Interviewer: What is the target, and where does the antibody sit?

Designer: It is the iron-sulfur subunit of ubiquinol-cytochrome c reductase from Pseudomonadota, and the site consists mostly of loops. All structures and binding effects here come from computation, not measurement.

Interviewer: The target sequence is: MNNKGVDKSKRQFLTTALTVVGAVGSGYLAIPFLAQMQPSVKAMAAGAPVEVDISKIETGQLIRIAWRGKPVWILNRTPEVLTTLKSLDNELRDPLSNESNQPPSSKNPGRSIKPEIFVAVGLCTHLGCSPTFRPEIAPNDLGEQWKGGFFCPCHGSWFDLAGRVYRGVPAPSNLEIPPYRYVTDTRIIVGESSEEKKA

The starting antibody Fv, numbered sequentially along each chain, is: VH: QVQLQQSAAELARPGASVKMSCKASGYTFTGYRIHWVKQRPGQGLEWIGYIMPISGYTEYNQNFKDKTTLTADKSSSTAYMQLNSLTSEDSAVYYCARSYVPLLLDYWGQGTLVTVSA VL: DIVLTQSPASLAVSLGQRATISCRASESLLGSDYNYLNWFQQTPGQPPKLLIYGASNLESGVPARFSGSGSGTDFSLNIHPMEEDDTAMYFCQQDYKTPLTFGGGTKLEIK

Predicted structure:
Amino acid sequence: MNNKGVDKSKRQFLTTALTVVGAVGSGYLAIPFLAQMQPSVKAMAAGAPVEVDISKIETGQLIRIAWRGKPVWILNRTPEVLTTLKSLDNELRDPLSNESNQPPSSKNPGRSIKPEIFVAVGLCTHLGCSPTFRPEIAPNDLGEQWKGGFFCPCHGSWFDLAGRVYRGVPAPSNLEIPPYRYVTDTRIIVGESSEEKKA
Amino acid sequence: QVQLQQSAAELARPGASVKMSCKASGYTFTGYRIHWVKQRPGQGLEWIGYIMPISGYTEYNQNFKDKTTLTADKSSSTAYMQLNSLTSEDSAVYYCARSYVPLLLDYWGQGTLVTVSA
Amino acid sequence: DIVLTQSPASLAVSLGQRATISCRASESLLGSDYNYLNWFQQTPGQPPKLLIYGASNLESGVPARFSGSGSGTDFSLNIHPMEEDDTAMYFCQQDYKTPLTFGGGTKLEIK
Repeated sequence: MNNKGVDKSKRQFLTTALTVVGAVGSGYLAIPFLAQMQPSVKAMAAGAPVEVDISKIETGQLIRIAWRGKPVWILNRTPEVLTTLKSLDNELRDPLSNESNQPPSSKNPGRSIKPEIFVAVGLCTHLGCSPTFRPEIAPNDLGEQWKGGFFCPCHGSWFDLAGRVYRGVPAPSNLEIPPYRYVTDTRIIVGESSEEKKA
Repeated sequence: QVQLQQSAAELARPGASVKMSCKASGYTFTGYRIHWVKQRPGQGLEWIGYIMPISGYTEYNQNFKDKTTLTADKSSSTAYMQLNSLTSEDSAVYYCARSYVPLLLDYWGQGTLVTVSA
Repeated sequence: DIVLTQSPASLAVSLGQRATISCRASESLLGSDYNYLNWFQQTPGQPPKLLIYGASNLESGVPARFSGSGSGTDFSLNIHPMEEDDTAMYFCQQDYKTPLTFGGGTKLEIK
């Protein structure tokens, strides 16, 4: 664990992070898709499942969809993310997700069914603000040892790229992982678990 | 090269307030918390609380919540602690210290002595 | 609040010998595989200086004669061989939960 003496050999933040604007645009484009997936006239009690084509999500890209009136994020991560995530455990409040909300299939270091596709409810667990996706390394405001994650601007809570909350920030638990499963290698359905379906 | 430079000693009367400073240099100020610690002879070290300069968020030890106010100025890389309603029990050295995430206090300021006397 | 109990309160050790300071926590400081227990040295008129973090990790620039051990609730700081510059107060400190808390201190001096 390295709490001091930052290796700051970086790094201009890549323009790919700035192109997160494309991820926001992709989220906007998903709205008509969601309306077409099912009779959404009434989805109050259980929340209608949402099918998503993940083949269009580029590496490093985050898209947003709506499920149960909540923002849900889908992020394409590189395999190296899991290695980085393991190095963070000592800095985290709940590194094994023992007191956080996720399906059993996502109770693992990457908090995902497959390591490359991260799915989370995009609401800070402190007071429900929307965290900002901050994939850049060592930005000017978060310090030399920031290794990518989600930053909640309301009160300064930090989450890693698996949505795991850091120690010493206001948020009490990891970002929620909704139930989801793969329909195919390129399509997932948010709102249904791979292990079990609950009415 | 990391430095936390604290303001000069304070001499104050009971009932007054004092505000001391902790100026940071050599690192990204907004990426670290600033903690405050009280040290009285015979009572050891007491953690007062911290501020997150990036957001202004504070967490206080309950024993100090009504006694202290923590603030920070990002543009000057300076954290402040105000002590209110001073009594002789407030006579101590007050340190600032930084932590990244998690809460490891890796660098400390030199301390500010506060003396409260009639 | 997590209470840290240090012993002894005072210790005199001959040059070149081993000094051992104990710290007991009122609850476990062990996370996954990391102990949130730190050791600080404080010489008169100076701020505390970090020696050991995570129970056993030596801070950069600290001499190798300092070492830490223990897990859970019981921890030790060892200094071997004892040198004149090691005369100071020593504190254990936990950063597992807020409020952060310190042990009562151990005064270490040359016998």

What happens with heavy-chain P102H and light-chain Y36D?

Designer: The modelled interaction gets much weaker. In the parent, the best design so far, Pro102 rests against target Glu91 and Arg167, while Tyr36 hydrogen-bonds to Arg167 and the Asn90 backbone. This candidate has no reliable placement, so its contacts are unknown.

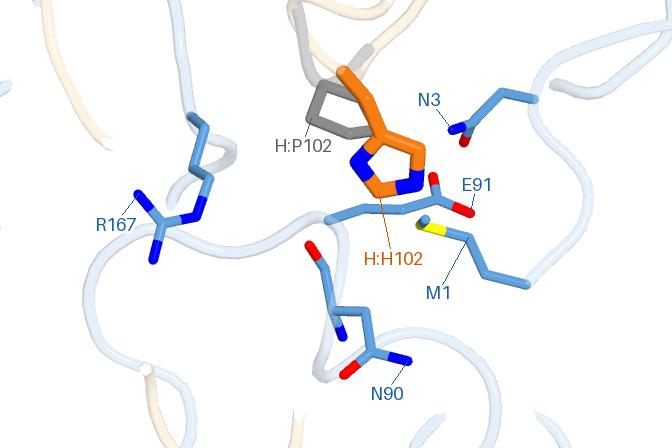
Heavy-chain P102H overlaid on the parent's pose near target Glu91 and Arg167, with the old side chain gray, the new orange and target residues blue. Each close-up shows one of several predicted models, with close polar atoms joined by dashes; a bond that most other predictions lack is treated as absent in the text.

Interviewer: And heavy-chain M52I with V101P?

Designer: Predicted affinity decreases. In CDR-H2, Met52 lies against target Gly156, whereas isoleucine only grazes that area. In CDR-H3, proline keeps valine's contact with target Trp158 but trades Tyr166 for Gln145. Either change could be responsible.

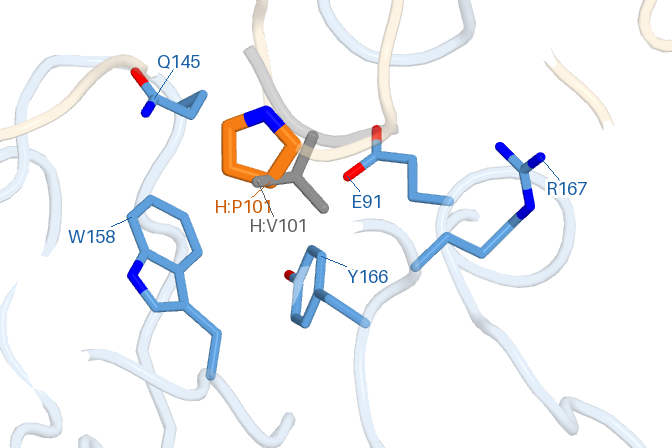
Heavy-chain V101P with target Gln145, Trp158 and Tyr166.

Interviewer: What about heavy-chain S55N and P102A, plus light-chain Y53W?

Designer: That is predicted to bind far worse, with no dependable pose. The changes disturb Ser55's hydrogen bond to the target His155 backbone and Pro102's packing, either a plausible cause. Framework Tyr53 has no consistent target contact to lose.

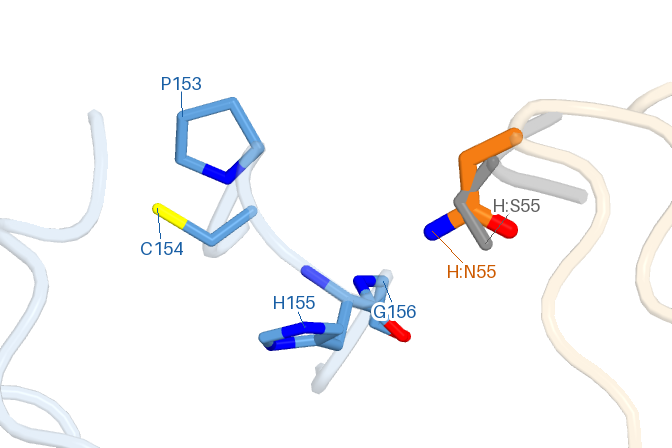
Heavy-chain S55N near target His155 and Gly156.

Interviewer: Suppose heavy-chain V101P comes with P102N?

Designer: Predicted affinity is essentially unchanged, so the parent stays. Pro101 keeps target Trp158 and Tyr166 and adds Glu91. The amide of Asn102 hydrogen-bonds to Glu91, but this position loses Arg167, perhaps an even trade.

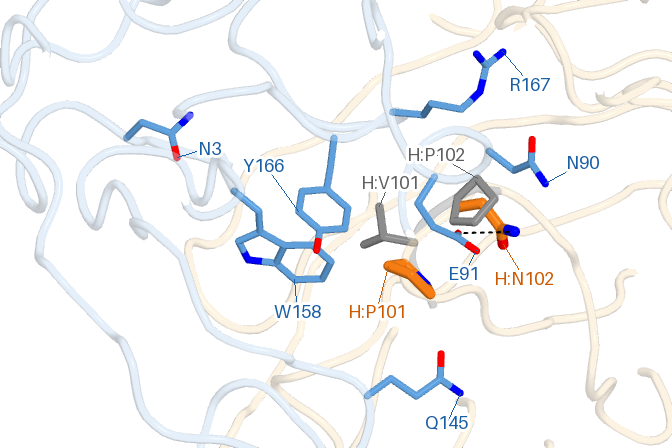
Heavy-chain V101P and P102N with target Glu91, Trp158, Tyr166 and Arg167.

Interviewer: And heavy-chain Y100P with V101P?

Designer: The modelled interface improves, making this the parent. Position 100 still touches target Gln145, and 101 still touches Trp158 and Tyr166. Light-chain Tyr36 gains packing against target Asn90. With contacts so similar, I suspect the adjacent prolines stiffen CDR-H3 in a suitable shape.

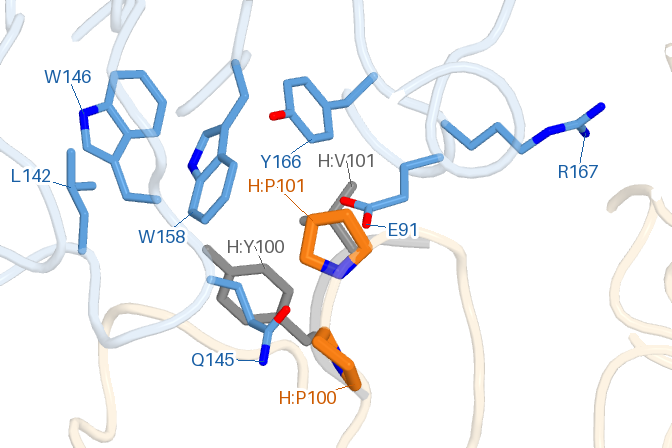
Heavy-chain Y100P and V101P with target Gln145, Trp158 and Tyr166.

Interviewer: How do heavy-chain S55A and Y57E fare?

Designer: They are expected to hurt badly, and no trustworthy pose emerges. Alanine lacks the hydroxyl Ser55 can offer the target His155 backbone, and glutamate puts a charge where a ring covers target Pro170. Both could matter.

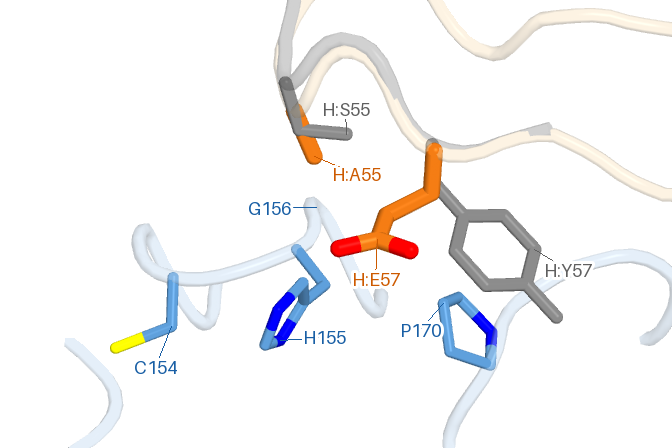
Heavy-chain S55A and Y57E overlaid on the parent's pose near target His155 and Pro170.

Interviewer: What of heavy-chain R33Y and Y57F, with light-chain S32K?

Designer: Predicted affinity decreases sharply. Lys32, replacing a loosely touching serine, forms a salt bridge with target Asp89, and Phe57 keeps Pro170 while adding His155. But Tyr33 retains only the Gly168 bond of arginine's backbone hydrogen bonds. Target Arg167 also loses light-chain Tyr36's hydrogen bond and Tyr96's packing, losses that may outweigh the salt bridge.

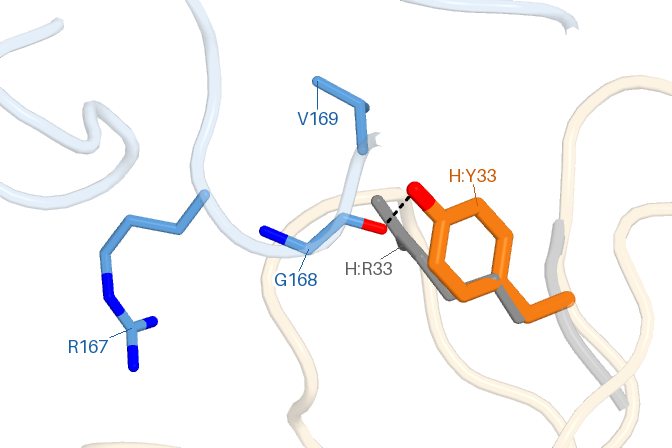
Heavy-chain R33Y with target Arg167 and Gly168.

Interviewer: And heavy-chain I54V with light-chain Y36N?

Designer: The modelled interface deteriorates greatly, leaving the placement uncertain. Both side chains shrink, so valine may fall short of target Phe151, which Ile54 touches, and asparagine probably cannot span target Asn90 and Arg167 as tyrosine does.

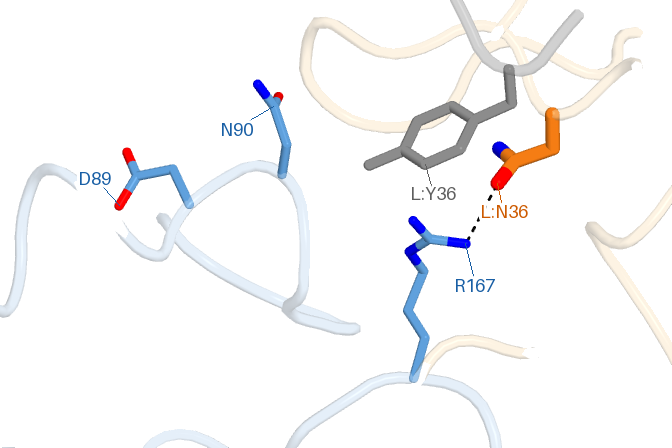
Light-chain Y36N near target Asn90 and Arg167.

Interviewer: How about heavy-chain R33H and light-chain S32T?

Designer: This candidate is predicted to bind better and becomes the parent. In CDR-H1, histidine keeps the hydrogen bond to the target Gly168 backbone while giving up Arg167. In CDR-L1, threonine rests on target Leu96, which serine only brushes. Its extra methyl may suit that hydrophobic neighbour, though neither change is tested alone.

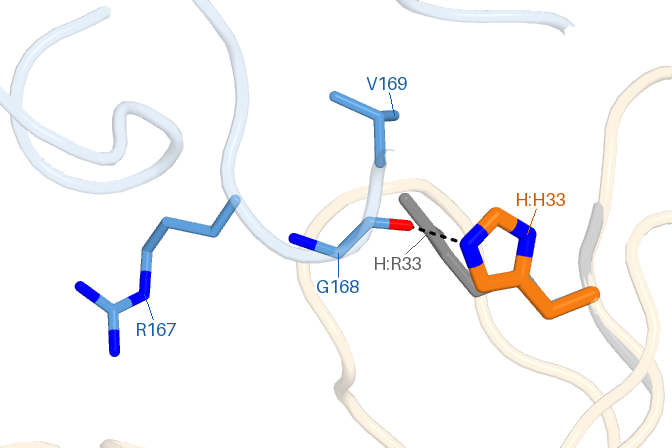
Heavy-chain R33H with target Arg167 and Gly168.

Interviewer: What do heavy-chain P102D and light-chain Y36F do?

Designer: The modelled interaction gets far weaker. Replacing proline with aspartate puts a negative charge beside target Glu91, probably causing repulsion. Phenylalanine preserves tyrosine's packing on target Asn90 and Arg167 but cannot hydrogen-bond to the Asn90 backbone.

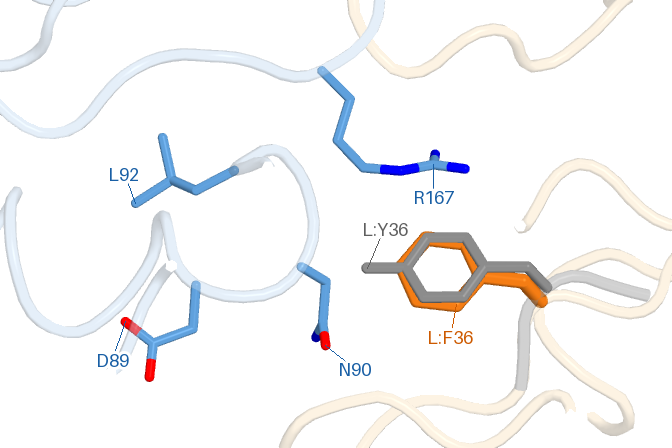
Light-chain Y36F with target Asn90 and Arg167.

Interviewer: And G31W, H33Q and P101M, all heavy-chain?

Designer: Together they are expected to hurt considerably. Gln33 keeps the bond to target Gly168, while Met101 gains one to Gln145 but loses Tyr166. Trp31 reaches target Asn140 and Leu142 through Glu144, where glycine makes little contact. Yet heavy-chain Thr28 and Thr30 lose target Asp141, suggesting the bulky ring displaces its neighbours.

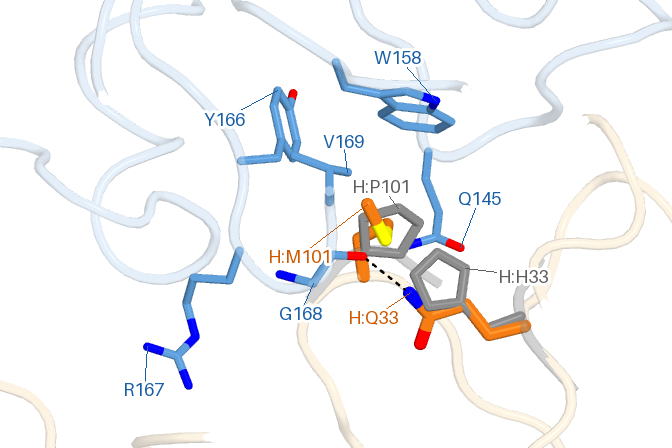
Heavy-chain P101M and H33Q with target Gln145, Trp158, Tyr166 and Gly168.

Interviewer: What about heavy-chain S55I and P100L, with light-chain Y34F?

Designer: Predicted binding is much worse. Leu100 still touches target Gln145, and Phe34 still touches Asn90. Ile55 lies against target His155 and Gly156 but lacks serine's hydrogen bond. That loss, or a looser CDR-H3, could explain it.

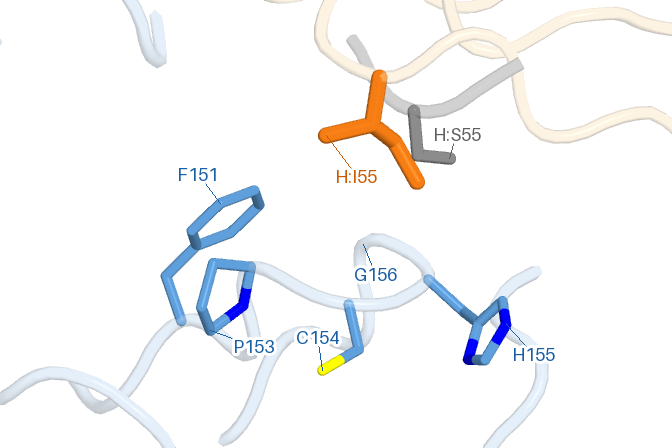
Heavy-chain S55I with target His155 and Gly156.

Interviewer: And heavy-chain P101S with light-chain T32S?

Designer: The modelled interface deteriorates markedly. Ser101 gains a hydrogen bond to the target Arg167 backbone but loses Trp158 and Val169, while Ser32 slips back to grazing target Leu96. The polar gain apparently cannot replace hydrophobic packing.

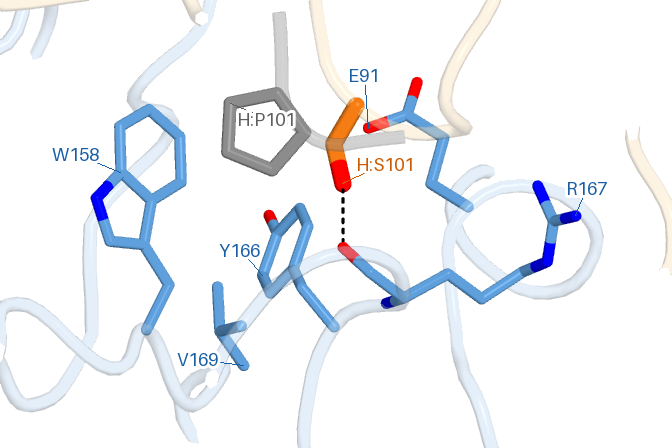
Heavy-chain P101S with target Trp158, Tyr166, Arg167 and Val169.

Interviewer: How about heavy-chain M52I and P102N, plus light-chain G31L?

Designer: Predicted affinity increases, and these changes are kept. Ile52 holds target Pro170 but loses Gly156, and Asn102 again trades target Arg167 for a hydrogen bond to Glu91. Leu31 reaches target Pro95, where glycine has no lasting contact. That hydrophobic addition is a plausible contributor, but it is never isolated.

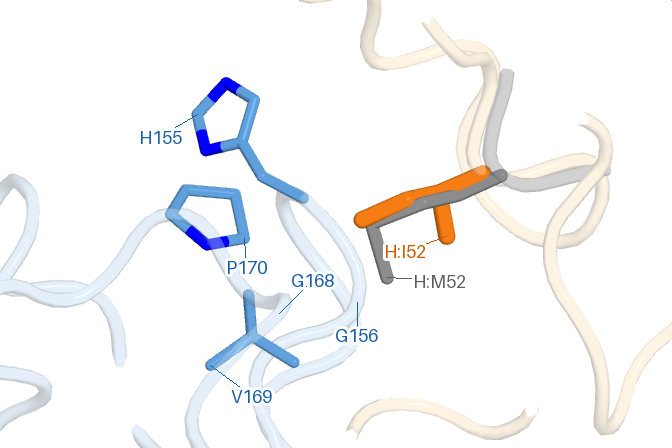
Heavy-chain M52I with target Gly156 and Pro170.

Interviewer: Which design is best overall?

Designer: That last candidate, predicted to bind far better than the start, with a confidently modelled interface. It carries heavy-chain R33H, M52I, Y100P, V101P and P102N, and light-chain G31L and S32T: VH: QVQLQQSAAELARPGASVKMSCKASGYTFTGYHIHWVKQRPGQGLEWIGYIIPISGYTEYNQNFKDKTTLTADKSSSTAYMQLNSLTSEDSAVYYCARSPPNLLLDYWGQGTLVTVSA VL: DIVLTQSPASLAVSLGQRATISCRASESLLLTDYNYLNWFQQTPGQPPKLLIYGASNLESGVPARFSGSGSGTDFSLNIHPMEEDDTAMYFCQQDYKTPLTFGGGTKLEIK

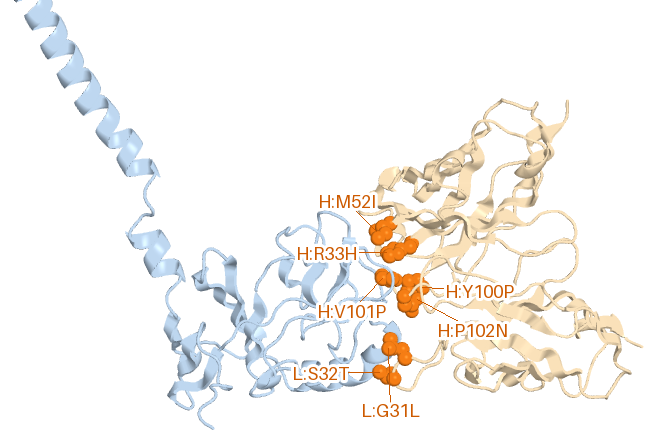
The final complex, with the target pale blue, the binder pale orange and side chains differing from the start as orange spheres.

Interviewer: So what does this target want?

Designer: The predictions favor hydrogen bonds to its backbone: heavy-chain Ser55 to His155, heavy-chain His33 and Tyr50 to Gly168, heavy-chain Thr30 to Asp141, and light-chain Tyr36 to Asn90, with that tyrosine also holding Arg167.

They also favor hydrophobic packing: heavy-chain Pro101, preceded by another proline, on target Trp158 and Tyr166; heavy-chain Ile52 and Tyr57 on Pro170; heavy-chain Ile54 on Phe151; and light-chain Leu31 and Thr32 on Pro95 and Leu96. Facing target Glu91, heavy-chain position 102 accommodates proline or a neutral amide.

They argue against negative charge there, bulk at heavy-chain 31, serine at heavy-chain 101, and replacing heavy-chain Ser55 or light-chain Tyr36, although every candidate combines changes, so individual effects remain inferences.